A tyrosine stands at the end of a target helix whose exposed alanines, valine and threonine form a low, largely nonpolar surface, with charged side chains nearby. The target is a replicative helicase inhibitor G39P N-terminal domain-containing protein from an unclassified Curtobacterium, and its partner is a helical minibinder of 77 residues. Every complex described here is modeled, and every binding outcome is predicted rather than measured.

Target sequence: MDLDETAKLLTVIAAYDNRNVTRETVVVWQQALGHLSLNVAQQAVVLHFKESTEYLKPGHVHAASKRVQDAHDRAARIETQRQAALTPAEITLDRAAHEADVAKWVTYYREHAHER

Starting binder: SESRLEQLQEEMEELVPIMRDLMQQNAPDFIDAFFNDDEEALAALGPDTVAVTRAMKAYQDEFIRVLLEEEEEEEEQ

Predicted starting complex, target first:
Amino acid sequence: MDLDETAKLLTVIAAYDNRNVTRETVVVWQQALGHLSLNVAQQAVVLHFKESTEYLKPGHVHAASKRVQDAHDRAARIETQRQAALTPAEITLDRAAHEADVAKWVTYYREHAHER
Amino acid sequence: SESRLEQLQEEMEELVPIMRDLMQQNAPDFIDAFFNDDEEALAALGPDTVAVTRAMKAYQDEFIRVLLEEEEEEEEQ
């Protein structure tokens, strides 16, 4: 999750327990949960509220997210088998286009480095 | 700024008692419908649920915009 997605998660949690959400709070939570997708983190929050009334901390979201991620991994395996029916040419063209885009952006970045 | 974020937080706090009541009765279902923008599911939880959700999302959008505006200013150093 980026800071925007983390702030979306926190404002819902804050509505429940009336906590104060500051930029520092968002940064701390993003550092703890930044490896999670917003979808996984949202489902982890829902799972926590199904099982507990404890004050929600990043560690609770992390713990619940493991169960959510396991369910997502099972669903992704099914989708990967469905995607594996795609032709190898479609997959190869997509990779080549991506690699060409990366090379173009590297050149662009060198010419415009002051914009960073 | 911090003052603007505090004002938005105070305005959002007026909605909190209503949202807390909905969450205490239906927390998993309400939170799930809220995250997914599922207005049919929200309406099933109560007639005020859709209105409270829209109000909260409007404040949430403004709060995040102000927060990200401060972040963008810091990145333009």

At the outset, the binder's first helix lies against that tyrosine, target Y16, and its neighbor A15. The second helix covers target L9, V12, Q42, V46 and F49, while the fourth runs past target D4, A7, K8, T11 and R23. Each mutant is made from the best design so far, the incumbent, and compared with it.

The first mutant carries E74->T, near the end of the binder's fourth helix, where the glutamate has no lasting contact with the target. With this change, the binder's predicted hold is essentially unchanged. The threonine finds no partner either, and the starting design remains the incumbent.

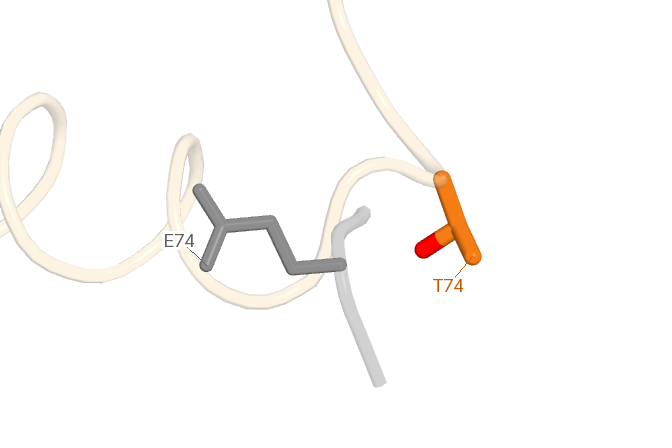
Binder change E74->T, with the old side chain gray and the new one orange; target residues, blue in other close-ups, are too distant to appear. Here and below, any dashes link polar atoms that lie close in one sampled model; the description keeps to bonds found in a majority of the models.

Binder F34, in the second helix, rests on target V12. Once F34->K is introduced, the design is predicted to become a far weaker binder. The model cannot place it reliably on the target. A likely reason is that a charged amine is costly to bury against valine, which offers it no polar partner.

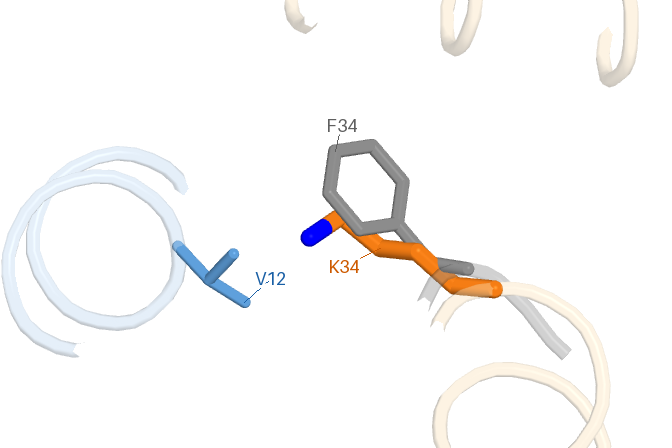
Binder change F34->K beside target V12, overlaid on the earlier pose.

In the binder's fourth helix, I64->Y replaces a side chain that lies against target A7 and K8. Swapped into the incumbent, the change impairs modeled binding. No dependable arrangement emerges, but the aromatic ring may be too bulky for a spot where the helices approach closely.

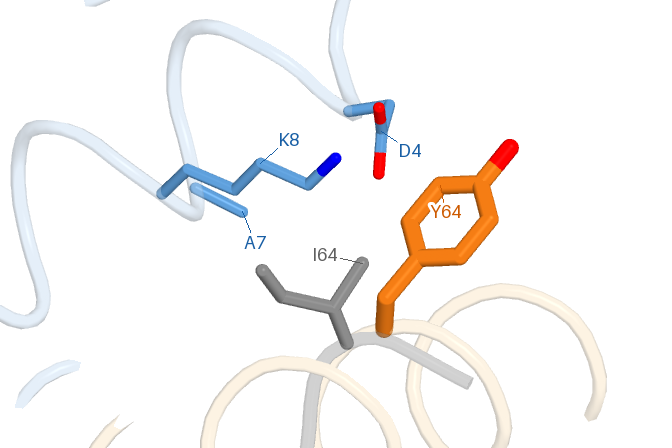
Binder change I64->Y with target D4, A7 and K8.

The next mutant pairs D32->E with Q60->R. Binder D32 only grazes target V46, whereas Q60 rests on target T11 and hydrogen bonds to it and to the backbone of target K8. The mutant is expected to bind about as well as the incumbent. E32 reaches target V46 and forms a salt bridge with K50; R60 stays against target T11 without the hydrogen bonds. Binder V16 and I31 also let go of target A15 and V46, respectively. Gains and losses may cancel, and neither change is kept.

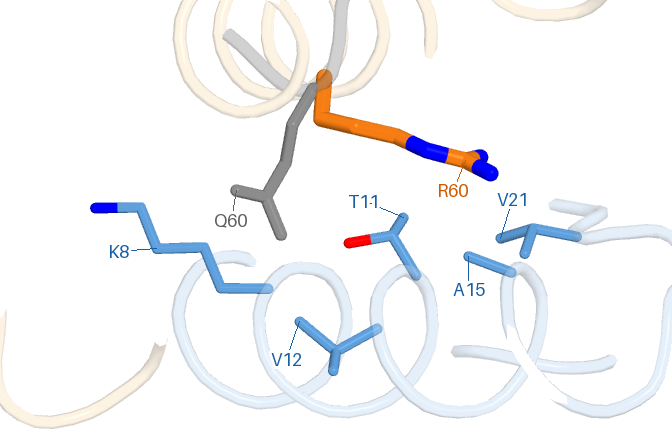
Binder change Q60->R among target K8, T11, V12, A15 and V21.

Binder I31 lies on target V46 and F49, and I31->Y is tried with E74->D at the disengaged end of the fourth helix. Compared with the incumbent, the pair is predicted to reduce affinity. The binder's placement becomes uncertain. Since position 74 tolerates threonine, crowding by Y31 is the more plausible cause, though it is not tested alone.

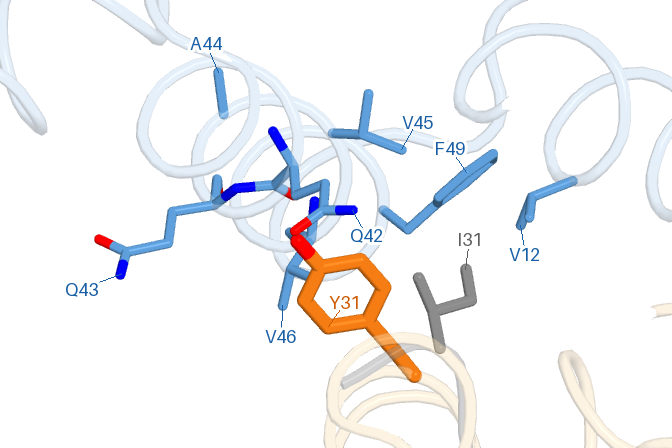
Binder change I31->Y on the earlier pose, near target V12, Q42, V46 and F49.

N26->H alters a residue in the binder's first helix that has no settled target partner. With histidine there, the computed hold on the target stays about the same. The ring is likewise unengaged, which probably explains the indifference, and the change is set aside.

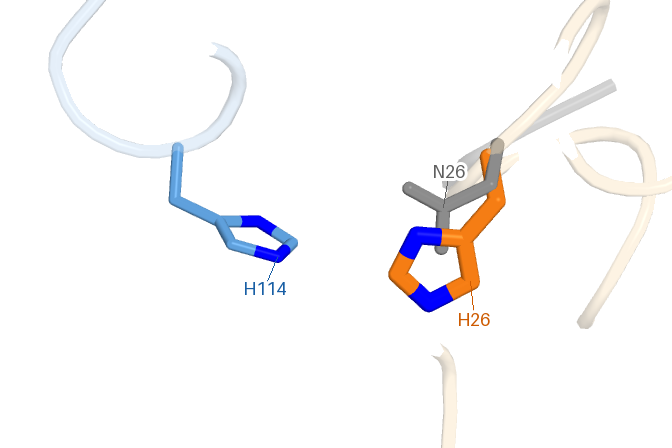
Binder change N26->H with target H114.

Binder P28, at the start of the second helix, touches target K50. Once P28->E is introduced, the design is expected to be a weaker binder. Glutamate could in principle pair with the lysine, but no trustworthy complex shows it doing so. Proline's rigidity may be missed, although the contacts leave the cause open.

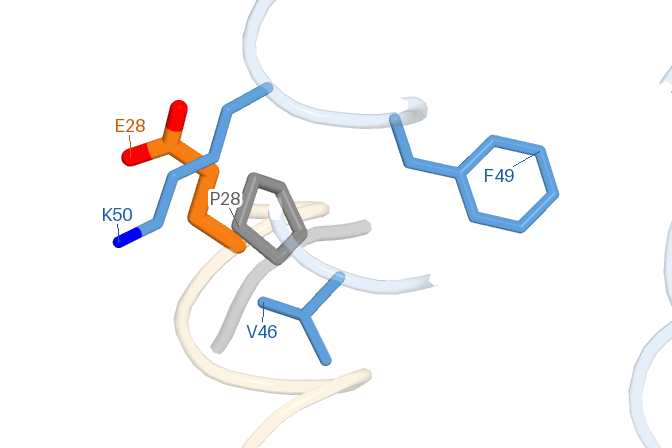
Binder change P28->E on the earlier pose, with target V46, F49 and K50.

F35->K, I64->L and L67->F come together. Binder F35 nestles among target L9, V12 and Q42, I64 meets target A7 and K8, and L67 leans on target R23. Placed in the incumbent, these changes impair predicted binding and leave the docking ill defined. Putting a charge into the nonpolar seat of F35 is an obvious suspect, but the other changes may contribute.

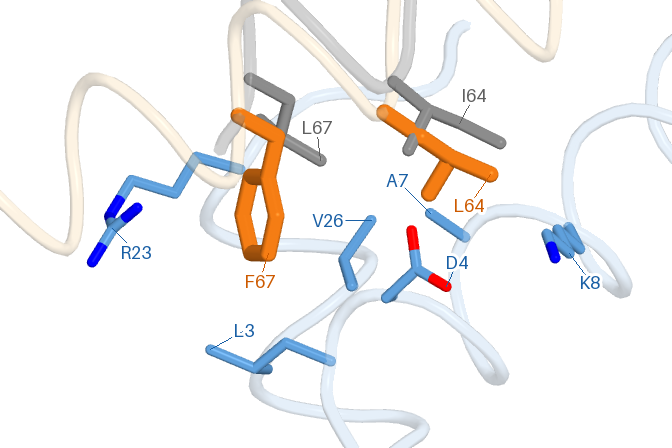
Binder changes L67->F and I64->L on the earlier pose, near target A7, K8, R23 and V26.

V16->L lengthens a first-helix binder residue that touches target A15, and I64->M puts a flexible chain where isoleucine meets target A7 and K8. This mutant is predicted to bind less avidly than the incumbent. Its contacts cannot be assigned with confidence. Both positions face alanines, so longer side chains might prop the helices apart.

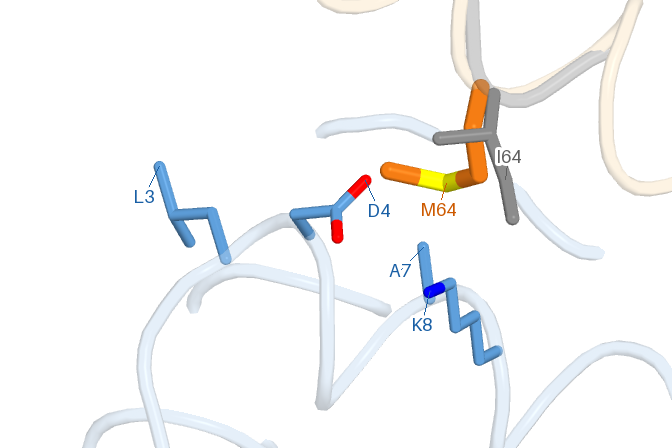
Binder change I64->M on the earlier pose, with target L3, D4, A7 and K8.

Another mutant combines M19->Y, Q60->N and E71->L. Binder M19 covers target A15, Q60 hydrogen bonds to target K8 and T11, and E71 lies along target R23. Relative to the incumbent, the set is predicted to lower affinity. No clear binding geometry results. A bulkier ring, a shorter amide and a lost negative charge near arginine are all possible causes.

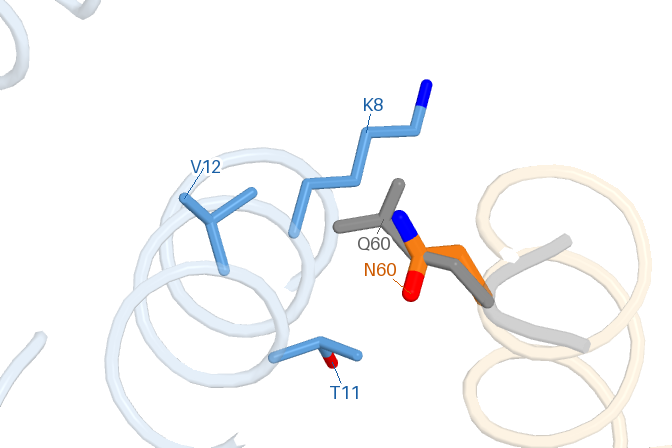
Binder change Q60->N with target K8, T11 and V12.

E74->P returns to the binder glutamate that lacks a steady partner. With proline in its place, the modeled grip is much as before, and the incumbent stands. P74 also stays clear of the target. Proline disrupts helices, but fraying so near the chain's end probably costs little.

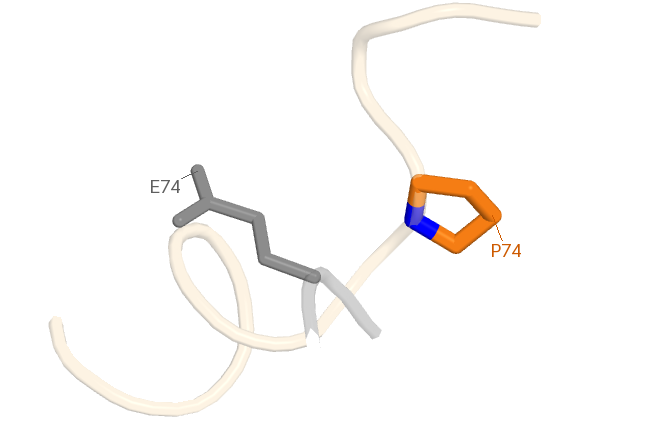
Binder change E74->P, with no target residue near enough to draw.

P28->D and I64->V alter the binder proline that touches target K50 and the isoleucine on target A7 and K8. Once both are introduced, the design is predicted to be neither a tighter nor a weaker binder, and they are not retained. V64 keeps the isoleucine's partners, D28 has none, and the binder shifts. Its first helix gains contacts with target T11, Y16 and the backbone of R19, while its second loses contacts with target L9, V12 and F49. That trade may explain why losing the proline is tolerated here.

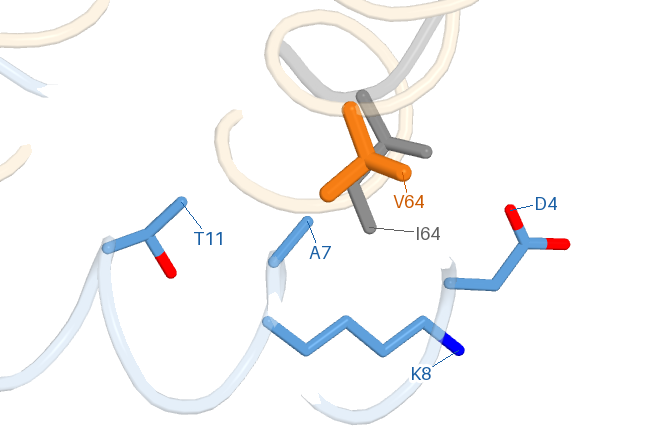
Binder change I64->V with target D4, A7, K8 and T11.

The changes F35->Y, F63->D and L67->Y involve the binder ring among target L9, V12 and Q42, the ring on target T11, and the leucine on target R23. Swapped into the incumbent, they severely impair computed binding. No convincing complex forms in the model. Aspartate removes a broad nonpolar surface, and the hydroxyl of Y35 may be awkward to bury, but their effects cannot be separated.

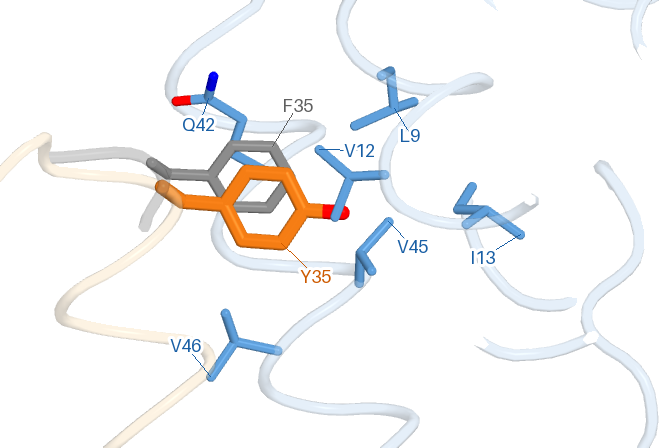
Binder change F35->Y on the earlier pose, among target L9, V12, I13, Q42, V45 and V46.

E13->H, F35->E and Q60->L alter, in turn, an unengaged first-helix binder residue, the ring on target L9, V12 and Q42, and the amide bonded to target K8 and T11. The mutant is expected to bind far less avidly than the incumbent. Its position on the target is unresolved. Plausibly the polarity is mismatched at both contact sites, with a carboxylate facing hydrocarbon and a leucine facing hydrogen-bonding groups.

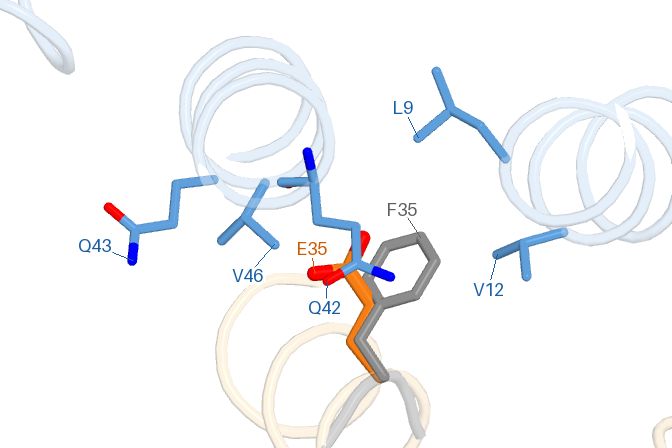
Binder change F35->E on the earlier pose, with target L9, V12, Q42, Q43 and V46.

V16->A trims the binder residue on target A15, while F34->Y adds a hydroxyl to the ring on target V12. Compared with the incumbent, the pair is predicted to enhance affinity, and this mutant takes its place. A16 just brushes target A15, and Y34 still covers target V12. Binder Q60 trades its earlier hydrogen bonds for a bond to the backbone of target T11. Alanine may let the helices settle together while tyrosine preserves aromatic packing, but neither can be credited alone.

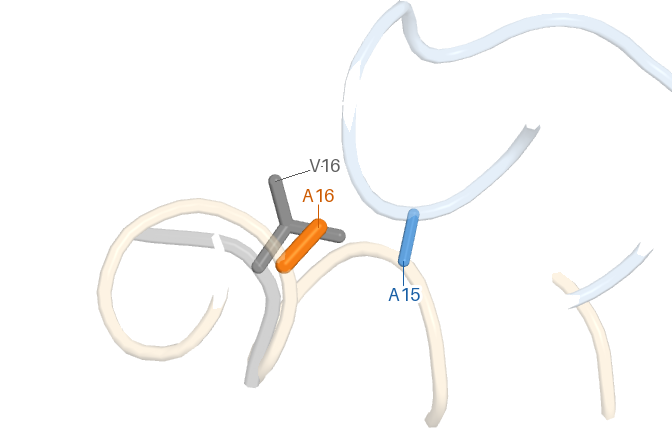
Binder change V16->A opposite target A15.

On this background come M23->K, F35->Y and E74->R. Binder M23 lies against target Y16, F35 sits among target L9, V12 and Q42, and E74 is free. With these changes, the predicted hold loosens greatly, and the model settles on no reliable pose. Lysine may be a poor substitute for methionine in a nonpolar contact. F35->Y again accompanies a large loss, which is suggestive without being proof.

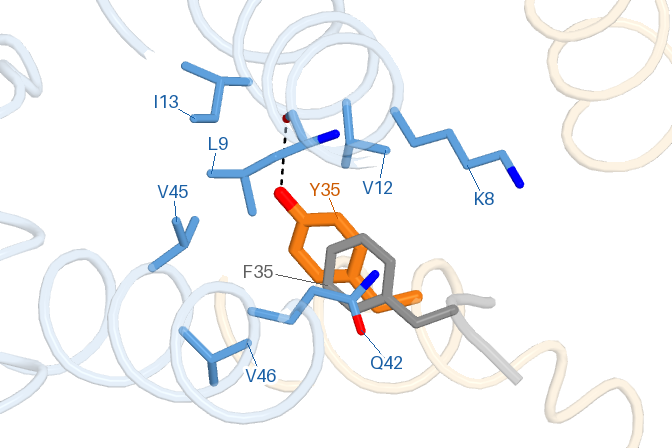
Binder change F35->Y near target K8, L9, V12, Q42 and V46.

N26->H reappears alongside I31->L and D48->E. Of the old binder residues, only I31 engages the target, at V46 and F49. Once these changes are introduced, the design becomes a far tighter binder in the prediction, and all are carried forward. L31 touches only target V46, and H26 and E48 have no steady partners. Elsewhere, binder M12 gains target A14 and A15, M23 gains target V12, and Q60 and I64 lose target T11. Since N26->H alone is neutral, leucine may be reseating the binder, though an indirect effect of the other changes remains possible.

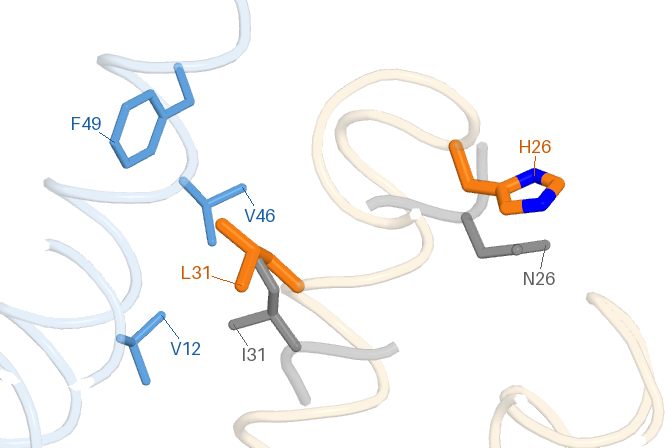
Binder changes I31->L and N26->H with target V12, V46 and F49.

M19->F, R20->K and F30->Y follow. Binder M19 rests on target A15, R20 lies on target Y16 and hydrogen bonds to the A15 backbone, and F30 has no regular target contact. Swapped into the incumbent, the changes sharply impair predicted binding. F19 reaches target V12 as well as A15, K20 keeps target Y16 without the hydrogen bond, and Y30 stays unengaged. Binder M12, M23 and Q24 lose target A14, V12 and Y16, respectively. The larger ring and the missing bond may together unsettle the first helix.

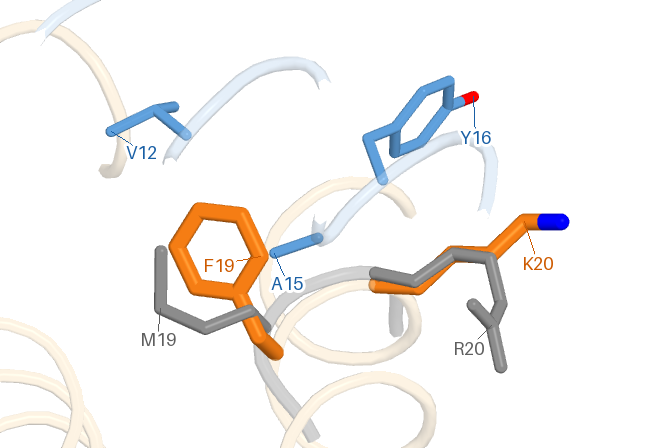
Binder changes R20->K and M19->F with target V12, A15 and Y16.

L68->R replaces a leucine in the binder's fourth helix that now touches target L3. The mutant is predicted to bind more avidly than the incumbent, and it is adopted. R68 forms a salt bridge with target D4. Binder M12 and Y59 gain contact with target T11, while L67 parts from target T22. Arginine probably suits this edge of the site because it can pair with the aspartate while remaining partly in water.

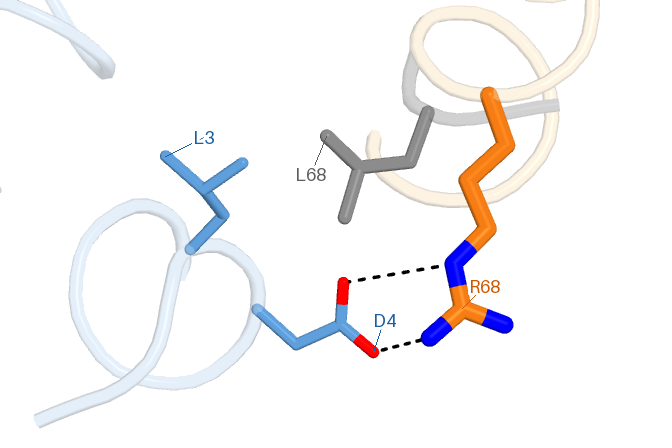
Binder change L68->R with target L3 and D4.

This mutant is the best design overall and is predicted to bind far better than the starting one. It carries V16->A, N26->H, I31->L, F34->Y, D48->E and L68->R.

Final binder: SESRLEQLQEEMEELAPIMRDLMQQHAPDFLDAYFNDDEEALAALGPETVAVTRAMKAYQDEFIRVLREEEEEEEEQ

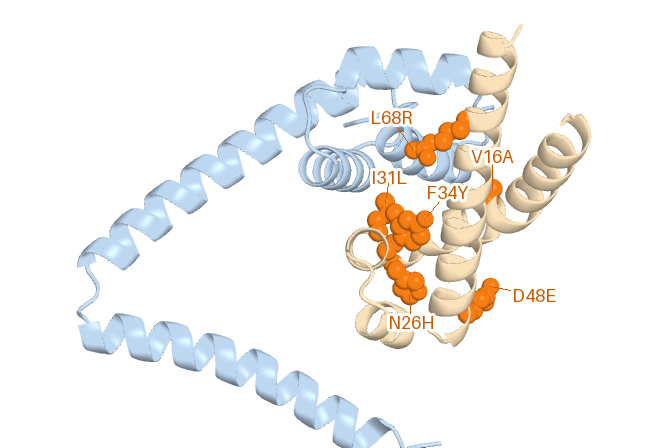
The whole final complex, with the target pale blue, the binder pale orange and the side chains that differ from the start as orange spheres.

The predictions favor a binder that covers the nonpolar center of this site closely. In its first helix, small A16 faces target A15, flexible methionines at 12, 19 and 23 spread over target T11, V12, A15, Y16 and F49, and R20 and Q24 lie against the target tyrosine. In its second helix, the favored set is leucine at 31 against target V46, an aromatic ring at 34 on target V12, and phenylalanine at 35 among target L9, V12, Q42 and V46.

In the binder's fourth helix, M56, Y59 and F63 surround target T11, and Q60 hydrogen bonds to target T11 and the K8 backbone in the final model, although those bonds come and go between designs. Binder position 64 suits a compact branched residue, and position 68 an arginine opposite target D4. Binder L67 and E74 meet target R23, the latter through a salt bridge, though position 74 tolerates substitution in the starting design.

The predictions argue most directly against lysine at binder position 34, tyrosine at 64 and glutamate at 28. With less certainty, because the changes come in groups, they also disfavor charges at 23, 35 and 63 and larger side chains at 16, 19, 31 and 35. What they favor is a snug nonpolar fit at the center, with complementary charge at the rim.